Student: The target is a DUF2188 domain-containing protein from Cupriavidus, with this sequence: MVGHNVHVVPAGDRWAVVADGGHGRETFRTQEEAVASGTEKARQREVDLFVHGRDGQTRARNSYGQDPHNIRGRPM

The starting antibody Fv, numbered sequentially along each chain, is: VH: EVQLVESGGGLVQPGGSLRLSCAASGFTSSYYAAHWVRQAPGKGLEWVASIDPYNGKTYYADSVKGRFTISADTSKNTAYLQMNSLRAEDTAVYYCARASIIGGYSYIFYWGQGTLVTVSS VL: DIQMTQSPSSLSASVGDRVTITCRASQSIEDNLAWYQQKPGKAPKLLIYSADLLRSGVPSRFSGSRSGTDFTLTISSLQPEDFATYYCQQSDSSGGLTFGQGTKVEIK

The predicted pose of the binder on its target:
């Protein structure tokens, strides 16, 4: 049940990136800053990024998920 | 504006059935969990049933398993709770709820106004 | 199953007081905790999610914190509109929700 995806969510008048169980999570003044940080985490972890509005609803889902075929191991 | 409106509550005898509806409007996303939460008069909140938005699985409190069924009709943006074999202890205000899933967990950003179910002889 | 033990069950306070409500989980739940406010005859309202994230539009006098399995809701300076019942909630791994039994905050 515990999700491994990355979420950009409101935190009062700031924005937070929720990526793991939560100590020391970074907050940002703008959603754009939080999205930039969340995108980098989602790319590194090869998971989805969910971006939430002030009302809690998901506004965007950006997928960086693993291809189940093993072609990513080939040298470029 | 986001709204959740419950309907279908009323007075029913023990052993009877009711079907509750929860009409939703103003939602722009399908990534929410649907819950039913009830509150007996003067008591706290008790979770009843859920639908997981990612896999469609349904979950029930032990007190209602086998008697209640949660379902949804996405074309009508409506969730339902079918309640069979009702008992006096099912008497409560029933809230429908929509939760955002954040980090794998439900947080209920939207509650309906509640509909009263009274189970009495 | 995870039990949520909320304390106190009730308290009396004056406008301007600092109020602290505690919810204890029977085992580790990470930051998996929400706080709701409910006034008589009304549906609950979400105040705080993920233990310490304030919902937009909720006054900054509300805050949440975690120490291990102990979670705290704090109202830094109680206002007349804050007299209500407060519930904590976690999400079960089985797909359900578990609420604390509630804390009623009454005027002194």
């Amino acid at each position: 049940m515990v999700g491994h995806n990355v979420h950009v969510v409101p935190a009062g008048d700031r924005w937070a990136v929720v990526a793991d169980g939560g100590h020391g999570r970074e907050t940002f003044r703008t959603q754009e800053e939080a999205v930039a940080s969340g995108t980098e985490k989602a790319r590194q972890r090869e998971v989805d990024l969910f971006v939430h509005g002030r009302d809690g609803q998901t506004r965007a889902r950006n997928s960086y998920g693993q291809d189940p075929h093993n072609i990513r191991g080939r040298p470029m | 504006e986001v709204q959740l409106v419950e309907s279908g509550g009323g007075l029913v005898q023990p052993g009877g059935s009711l079907r509750l509806s929860c009409a939703a409007s103003g939602f722009t996303s399908s990534y929410y969990a649907a819950h039913w939460v009830r509150q007996a008069p003067g008591k706290g909140l008790e979770w009843v049933a859920s639908i997981d938005p990612y896999n469609g699985k349904t979950y029930y409190a032990d007190s209602v398993k086998g008697r209640f069924t949660i379902s949804a009709d996405t074309s009508k943006n409506t969730a339902y709770l079918q309640m069979n074999s009702l008992r006096a202890e099912d008497t409560a205000v029933y809230y429908c709820a929509r939760a955002s899933i954040i980090g794998g967990y439900s947080y209920i950003f939207y509650w309906g106004q509640g509909t009263l179910v009274t189970v009495s002889s | 199953d995870i039990q949520m033990t909320q304390s106190p069950s009730s308290l009396s306070a004056s406008v301007g007081d600092r109020v602290t409500i505690t919810c204890r989980a029977s085992q580790s739940i990470e930051d998996n905790l929400a706080w709701y406010q409910q006034k008589p005859g009304k549906a609950p309202k979400l105040l705080i999610y993920s233990a310490d994230l304030l919902r937009s539009g909720v006054p900054s006098r509300f805050s949440g914190s975690r120490s291990g399995t102990d979670f705290t809701l704090t109202i830094s300076s109680l206002q007349p509109e804050d007299f209500a019942t407060y519930y904590c909630q976690q999400s079960d791994s089985s797909g359900g929700l578990t609420f604390g039994q509630g804390t009623k905050v009454e005027i002194k």

Tutor: All the structures and effects here are computed predictions, untested by experiment.

Student: Would heavy-chain Gly104→Tyr + light-chain Asp92→Asn make the starting design bind any differently?

Tutor: Yes, it is predicted to bind far more weakly. Neither original residue has a steady target contact, and the variant has no reliable pose, so contacts don't explain it. The heavy-chain CDR3 loop may need glycine's small size or flexibility.

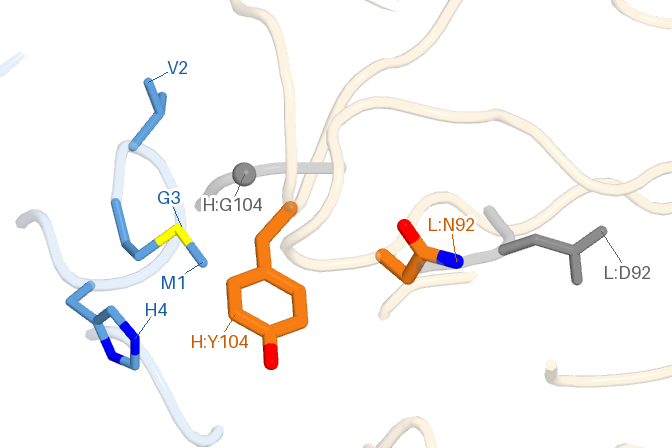
Heavy-chain Gly104→Tyr + light-chain Asp92→Asn, with old side chains gray, new ones orange, and target Met1 to His4 blue. Dashes in these pictures mark polar contacts in a single prediction; only those that persist from model to model count as bonds in the text.

Student: Does heavy-chain Ile101→Leu weaken binding?

Tutor: Yes, in the model it does. Either side chain only grazes target His7 and His52. Elsewhere, heavy-chain Tyr32 gains a hydrogen bond to target Thr58, but heavy-chain Phe109 leaves target Asp55, and light-chain Ser56 loses its bonds to target Gly12 and Arg54. The altered branching may act indirectly.

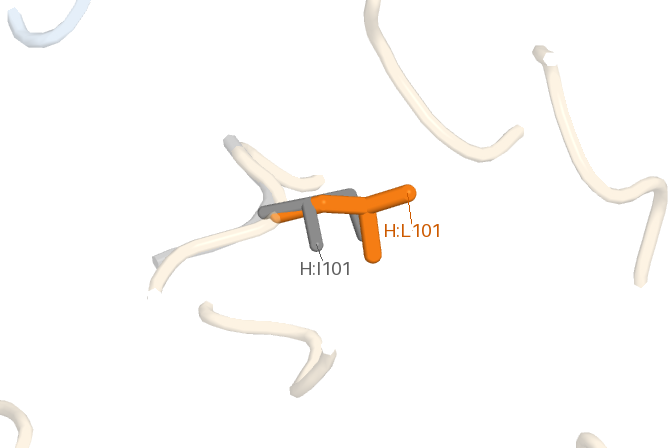
Heavy-chain Ile101→Leu, with no target residue near enough to draw.

Student: Could you help me understand how heavy-chain Tyr32→Phe affects recognition?

Tutor: Predicted recognition looks essentially the same, so the starting design remains the current lead. Tyrosine has no steady contact, whereas phenylalanine rests against target Gly56 and Gln57. Heavy-chain Ser29 gains a backbone hydrogen bond to target Gln57, while light-chain Ser56 loses its bond to target Gly12. These changes may cancel.

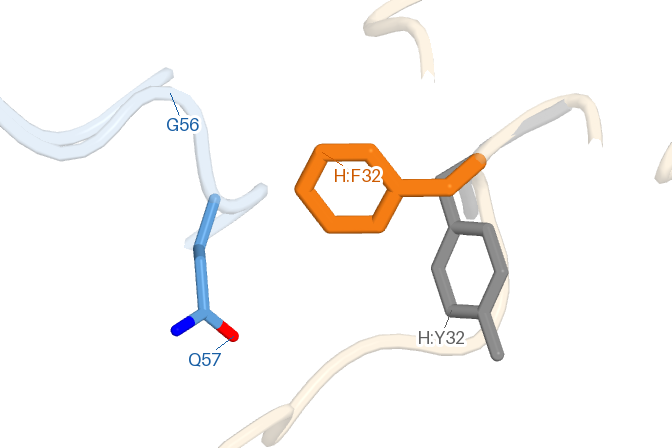
Heavy-chain Tyr32→Phe beside target Gly56 and Gln57.

Student: Would heavy-chain Gly104→Asp + Phe109→Tyr change binding?

Tutor: Yes, expected binding is much weaker, with no dependable pose. Gly104 has no steady partner, but Phe109 lies against target Asp55 and Gly56. An added hydroxyl might fit poorly there, or losing glycine might distort the loop.

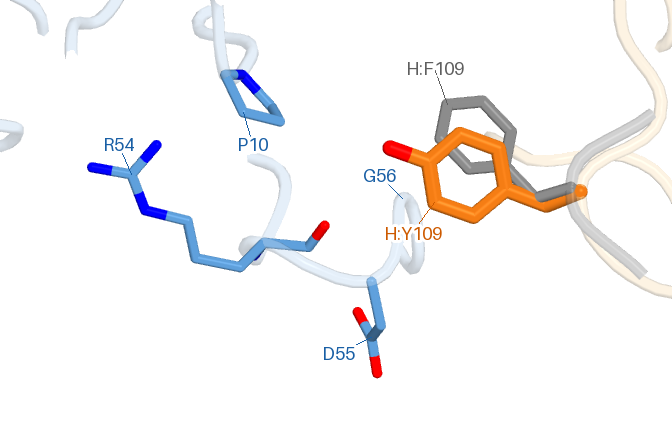
Heavy-chain Phe109→Tyr, overlaid on the earlier pose, with target Pro10, Arg54, Asp55 and Gly56.

Student: Does light-chain Asp52→Trp weaken binding?

Tutor: No, it strengthens predicted binding, and this becomes the current lead. Aspartate forms a salt bridge with target Arg25; tryptophan instead lies against Arg25 and Thr27. A broad ring covering arginine plausibly offers more than a charge pair competing with water. The gain comes despite lost packing of heavy-chain Phe109 on target Asp55, and of light-chain Asp31 and Leu53 on target Gly22 and Ala16, respectively.

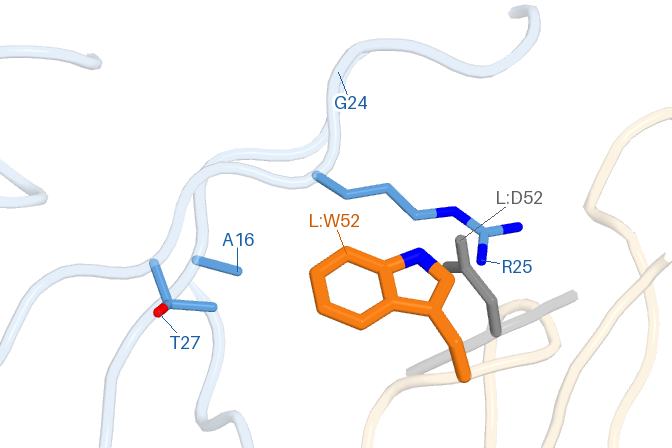
Light-chain Asp52→Trp with target Ala16, Gly24, Arg25 and Thr27.

Student: How does heavy-chain Arg98→Leu + Ile102→His affect recognition?

Tutor: Modelled recognition suffers badly, and no convincing complex emerges. Arg98 has no steady target contact, but Ile102 nestles against target His7, Val9, Val18 and His52. Polar histidine probably suits that partly hydrophobic strand surface poorly, though removing arginine could also unsettle the loop.

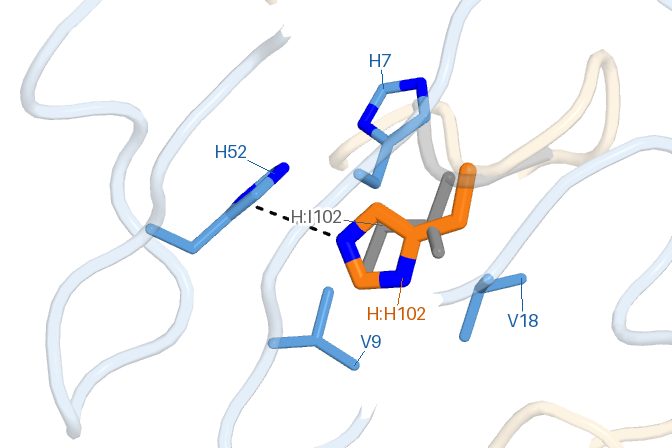
Heavy-chain Ile102→His with target His7, Val9, Val18 and His52.

Student: Would heavy-chain Phe109→Tyr + light-chain Asp31→Asn bind differently from the current lead?

Tutor: Yes, far more weakly by prediction, with its placement uncertain. In the current lead, Phe109 touches target Gly56, and Asp31 forms a salt bridge with target Arg25. Neutral asparagine cannot keep that charge pairing, but either mutation could be responsible.

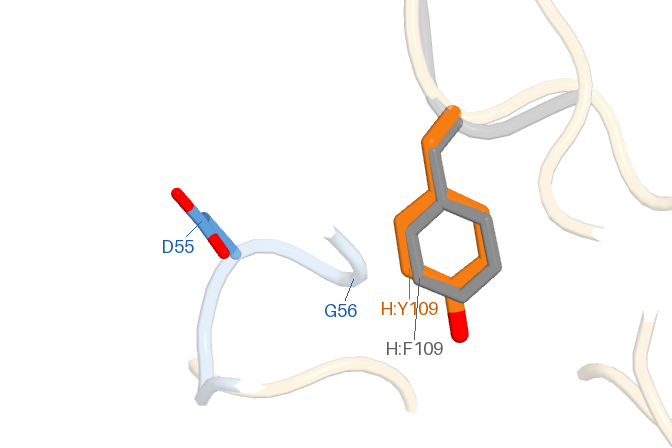
Heavy-chain Phe109→Tyr, overlaid on the earlier pose, with target Asp55 and Gly56.

Student: Does heavy-chain Thr28→Asn + light-chain Tyr49→Val weaken binding?

Tutor: Yes, severely in the model, leaving no trustworthy pose. Thr28 hydrogen-bonds to target Gln57 and Arg59. Tyr49, a framework residue, rests on target Val9 and bonds to the backbone of Pro10. Valine lacks its reach and hydroxyl, while asparagine may miss threonine's bonding geometry.

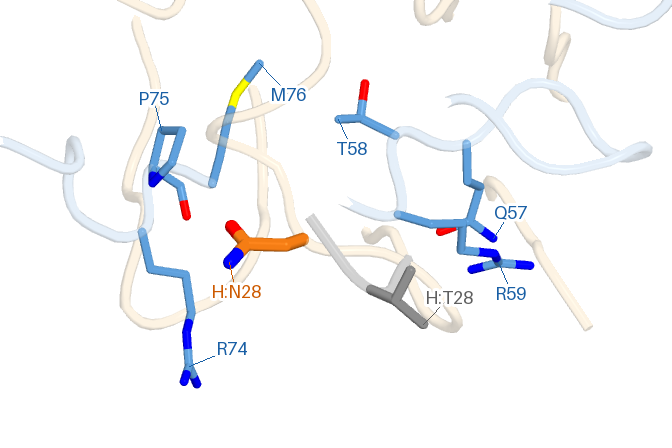
Heavy-chain Thr28→Asn, overlaid on the earlier pose, with target Gln57, Thr58 and Arg59.

Student: I wonder what heavy-chain Ala33→Pro + light-chain Leu54→Asn does to recognition.

Tutor: Predicted recognition improves, and both mutations join the current lead. Heavy-chain position 33 has no steady contact before or after. Asn54 gives up leucine's packing on target Gly12 but keeps the backbone-to-backbone hydrogen bond. Heavy-chain Ile101 now meets target Met76, and light-chain Leu53 regains target Ala16. Meanwhile, heavy-chain Thr28 and Tyr32 lose bonds to target Arg59 and Gln57, respectively, and light-chain Trp52 leaves target Thr27. Proline may stiffen its loop, or asparagine may suit a partly exposed site; this step cannot separate them.

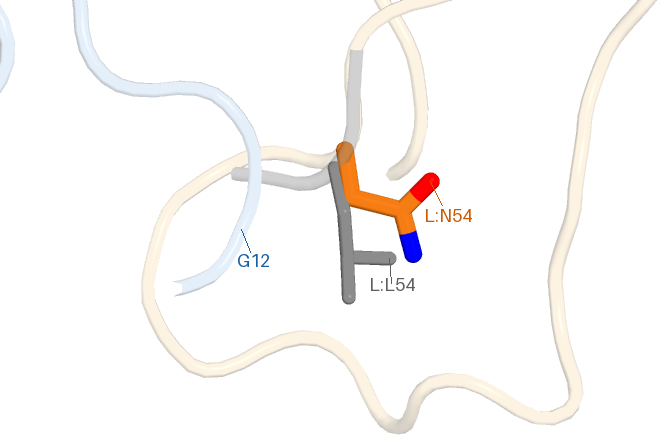
Light-chain Leu54→Asn beside target Gly12.

Student: Would heavy-chain Tyr54→Gly + light-chain Leu53→Val alter binding?

Tutor: Yes, computed binding is much weaker, without a credible pose. The tyrosine leans on target Pro75 and the leucine on target Ala16. Both replacements are smaller, so lost nonpolar packing at either site is a reasonable guess.

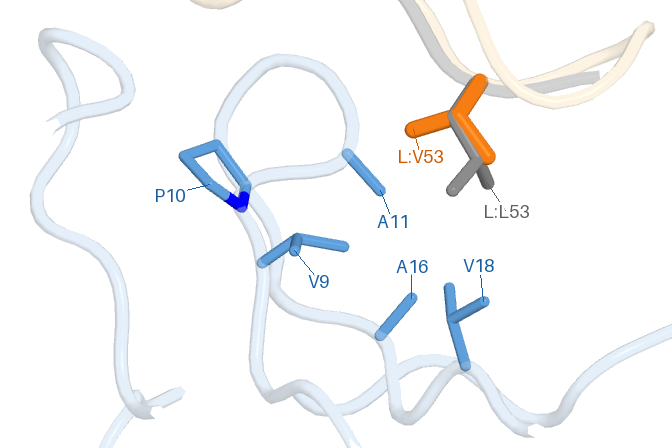
Light-chain Leu53→Val, overlaid on the earlier pose, with target Val9, Ala11 and Ala16.

Student: Does heavy-chain Phe109→Ile + light-chain Tyr49→His weaken binding?

Tutor: Yes, the predicted loss is large, and the new contacts are uncertain. Isoleucine lacks the flat ring that covers target Asp55 and Gly56. Histidine may be too short to reproduce tyrosine's contacts with target Val9 and Pro10.

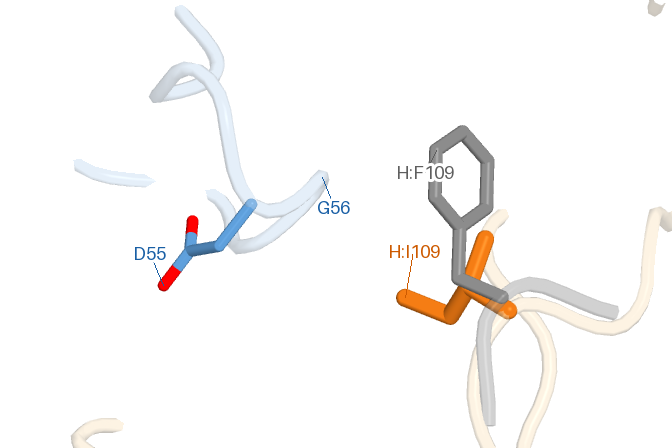
Heavy-chain Phe109→Ile, overlaid on the earlier pose, with target Asp55 and Gly56.

Student: What happens to recognition with heavy-chain Ile102→Ser + light-chain Asn54→Ala?

Tutor: It suffers greatly in the prediction, which finds no settled arrangement. Asn54 bonds to target Gly12 through its backbone, as alanine could too. That points suspicion, without proof, at small, polar serine, which would leave the target patch around Val9 and Val18 poorly covered.

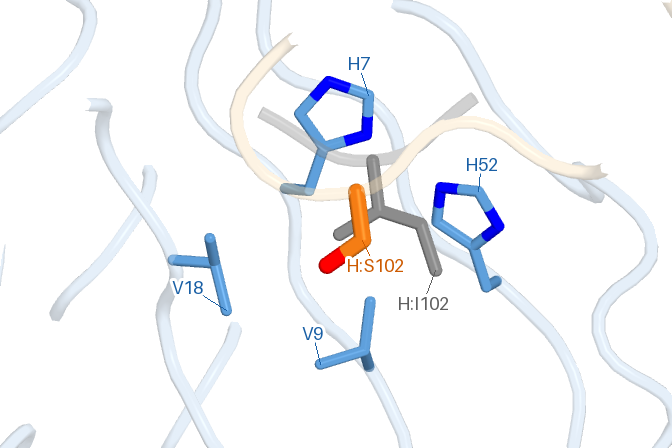
Heavy-chain Ile102→Ser, overlaid on the earlier pose, with target His7, Val9, Val18 and His52.

Student: Would heavy-chain Gly103→Leu + Gly104→Phe make a difference to binding?

Tutor: Yes, modelled binding is far weaker, with no reliable placement. The Gly103 backbone hydrogen-bonds to target His7, and Gly104 brushes target His4 and His7. Bulky side chains may block that close approach or change the loop's turn.

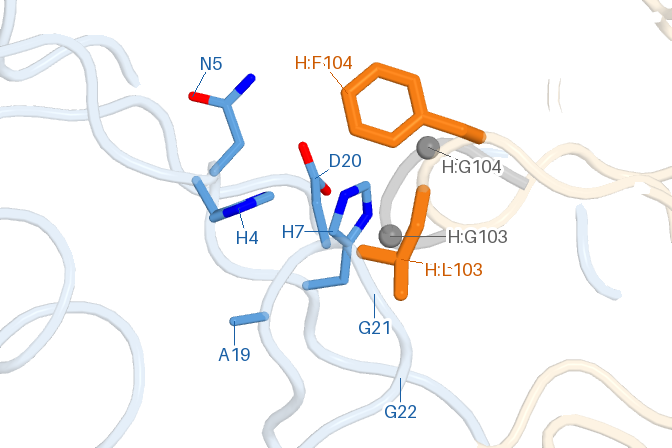
Heavy-chain Gly103→Leu + Gly104→Phe with target His4, Asn5, His7 and Ala19 to Gly22.

Student: Does heavy-chain Tyr31→Phe + Phe109→Tyr weaken binding?

Tutor: Yes, predicted binding falls sharply, and the pose is unresolved. Tyr31 only skims target Pro75, while Phe109 sits against target Asp55 and Gly56. Every step with Tyr109 has fared badly, suggesting its hydroxyl is unwelcome, although it has always had a companion mutation.

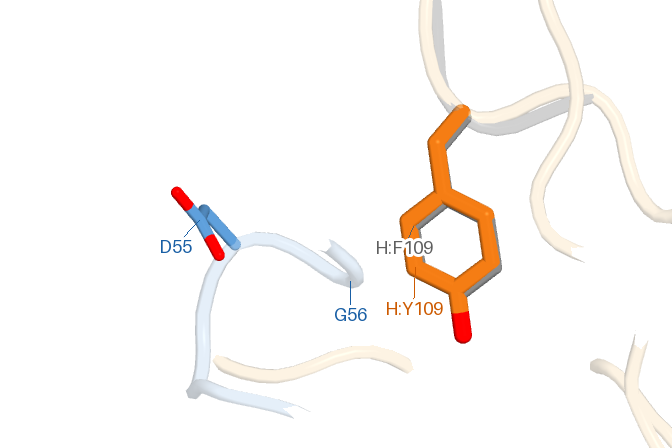
Heavy-chain Phe109→Tyr, overlaid on the earlier pose, beside target Asp55 and Gly56.

Student: Can you explain the effect of heavy-chain Thr28→His + Phe109→Lys on recognition?

Tutor: Expected recognition suffers heavily, with no clear binding mode. Histidine may disrupt threonine's hydrogen bonding to target Gln57. Lysine might seem a good partner for target Asp55, but it sacrifices the ring packing there and on Gly56.

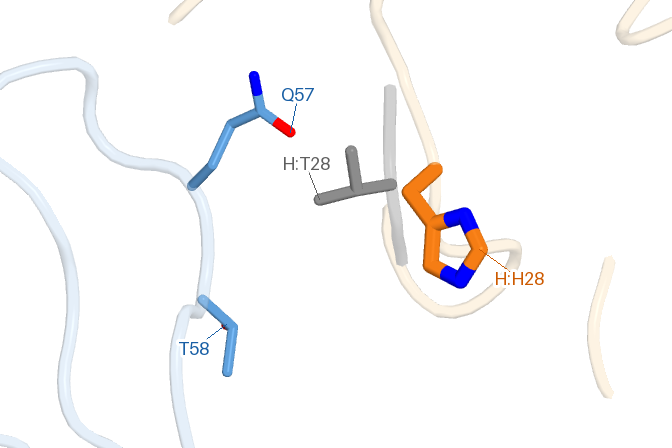
Heavy-chain Thr28→His, overlaid on the earlier pose, with target Gln57 and Thr58.

Student: Would light-chain Leu53→Lys bind differently from the current lead?

Tutor: Yes, much more weakly in the model, which cannot place it reliably. Leucine contacts target Ala16, near Val9 and Val18. Here a single mutation is responsible, probably because burying a charge against that nonpolar surface is costly.

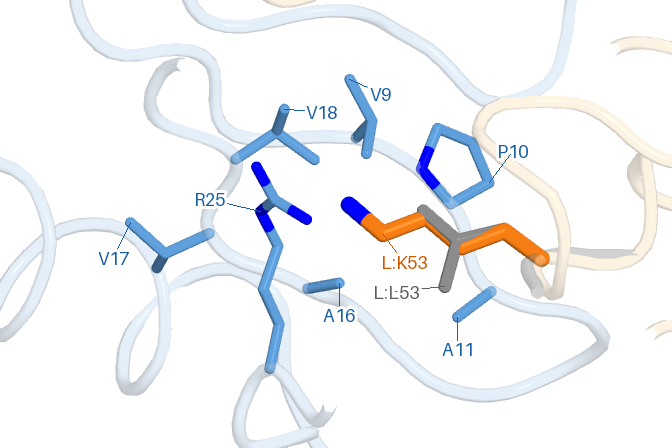
Light-chain Leu53→Lys, overlaid on the earlier pose, with target Val9, Ala16, Val18 and Arg25.

Student: Does heavy-chain Tyr31→Phe + light-chain Ser56→Tyr weaken binding?

Tutor: No, predicted binding strengthens, and both enter the current lead. Position 31 skims target Pro75 with either ring. Ser56 touches target Arg54, whereas Tyr56 spans both Arg54 and Asp13. That wider coverage is the likelier explanation, though neither mutation is isolated.

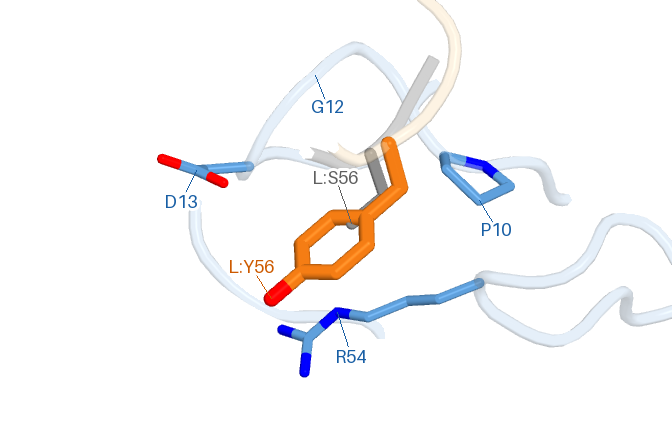
Light-chain Ser56→Tyr with target Pro10, Gly12, Asp13 and Arg54.

Student: I wonder how light-chain Trp52→Asp + Tyr56→Ser affects recognition.

Tutor: Computed recognition suffers greatly, so the current lead stays. In that lead, Trp52 covers target Arg25 and Thr27, and Tyr56 covers target Asp13 and Arg54; neither restored residue holds a steady contact. The pose shifts, and heavy-chain Gly26, Thr28 and Tyr54 lose contacts with target Gln57, Thr58 and Pro75, respectively. Together, the rings appear to anchor the antibody's orientation.

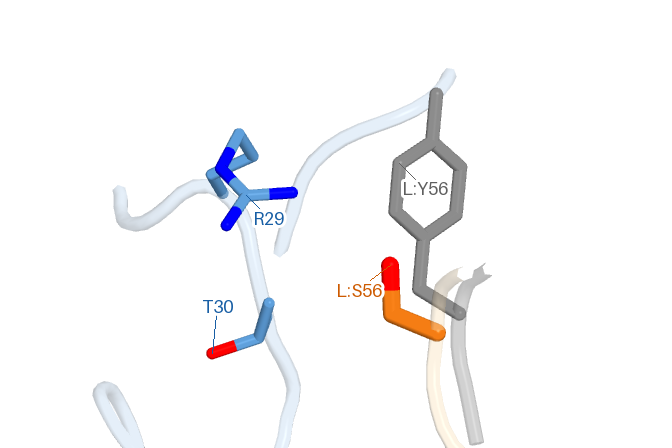
Light-chain Tyr56→Ser, with the earlier binder overlaid on the new pose, and target Arg29 and Thr30.

Student: Which design is best overall?

Tutor: The one carrying heavy-chain Tyr31→Phe + Ala33→Pro and light-chain Asp52→Trp + Leu54→Asn + Ser56→Tyr. It is predicted to bind far better than the start, with a confidently modelled interface: VH: EVQLVESGGGLVQPGGSLRLSCAASGFTSSFYPAHWVRQAPGKGLEWVASIDPYNGKTYYADSVKGRFTISADTSKNTAYLQMNSLRAEDTAVYYCARASIIGGYSYIFYWGQGTLVTVSS VL: DIQMTQSPSSLSASVGDRVTITCRASQSIEDNLAWYQQKPGKAPKLLIYSAWLNRYGVPSRFSGSRSGTDFTLTISSLQPEDFATYYCQQSDSSGGLTFGQGTKVEIK

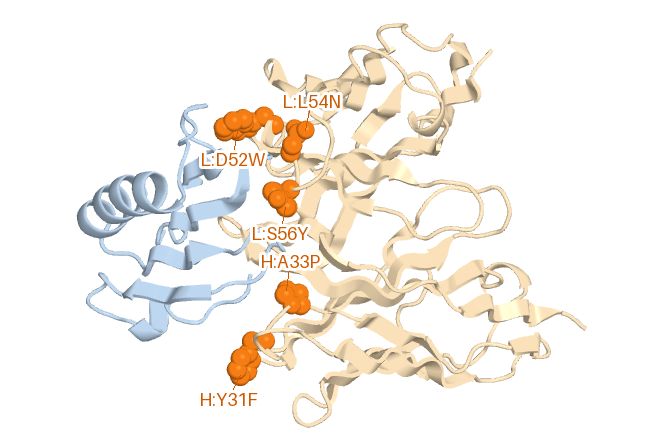
The final complex, with the target pale blue, the binder pale orange and side chains that differ from the start as orange spheres.

Student: What does this target want from a binder?

Tutor: The predictions favor nonpolar side chains on and around its strands: heavy-chain Ile102 against target His7, Val9, Val18 and His52, and light-chain Leu53, which ends up against target Ala11. Around these they favor aromatic rings: light-chain Tyr49 on target Val9, light-chain Trp52 on target Arg25 and Thr27, light-chain Tyr56 on target Asp13 and Arg54, heavy-chain Phe109 on target Asp55 and Gly56, and heavy-chain Tyr54 on target Pro75.

The favored design also keeps polar anchors. Heavy-chain Thr28, Tyr32, Ser100 and Tyr110 hydrogen-bond along the target's Asp55 to Thr58 loop, light-chain Asp31 pairs with target Arg25, and the light-chain Asn54 backbone bonds to target Gly12.

The predictions argue most directly against lysine at light-chain 53 and leucine at heavy-chain 101. From paired mutations, and so less certainly, they also discourage polar residues at heavy-chain 102, anything larger than glycine at heavy-chain 103 and 104, and replacing light-chain Tyr49 or heavy-chain Phe109, even with another aromatic ring.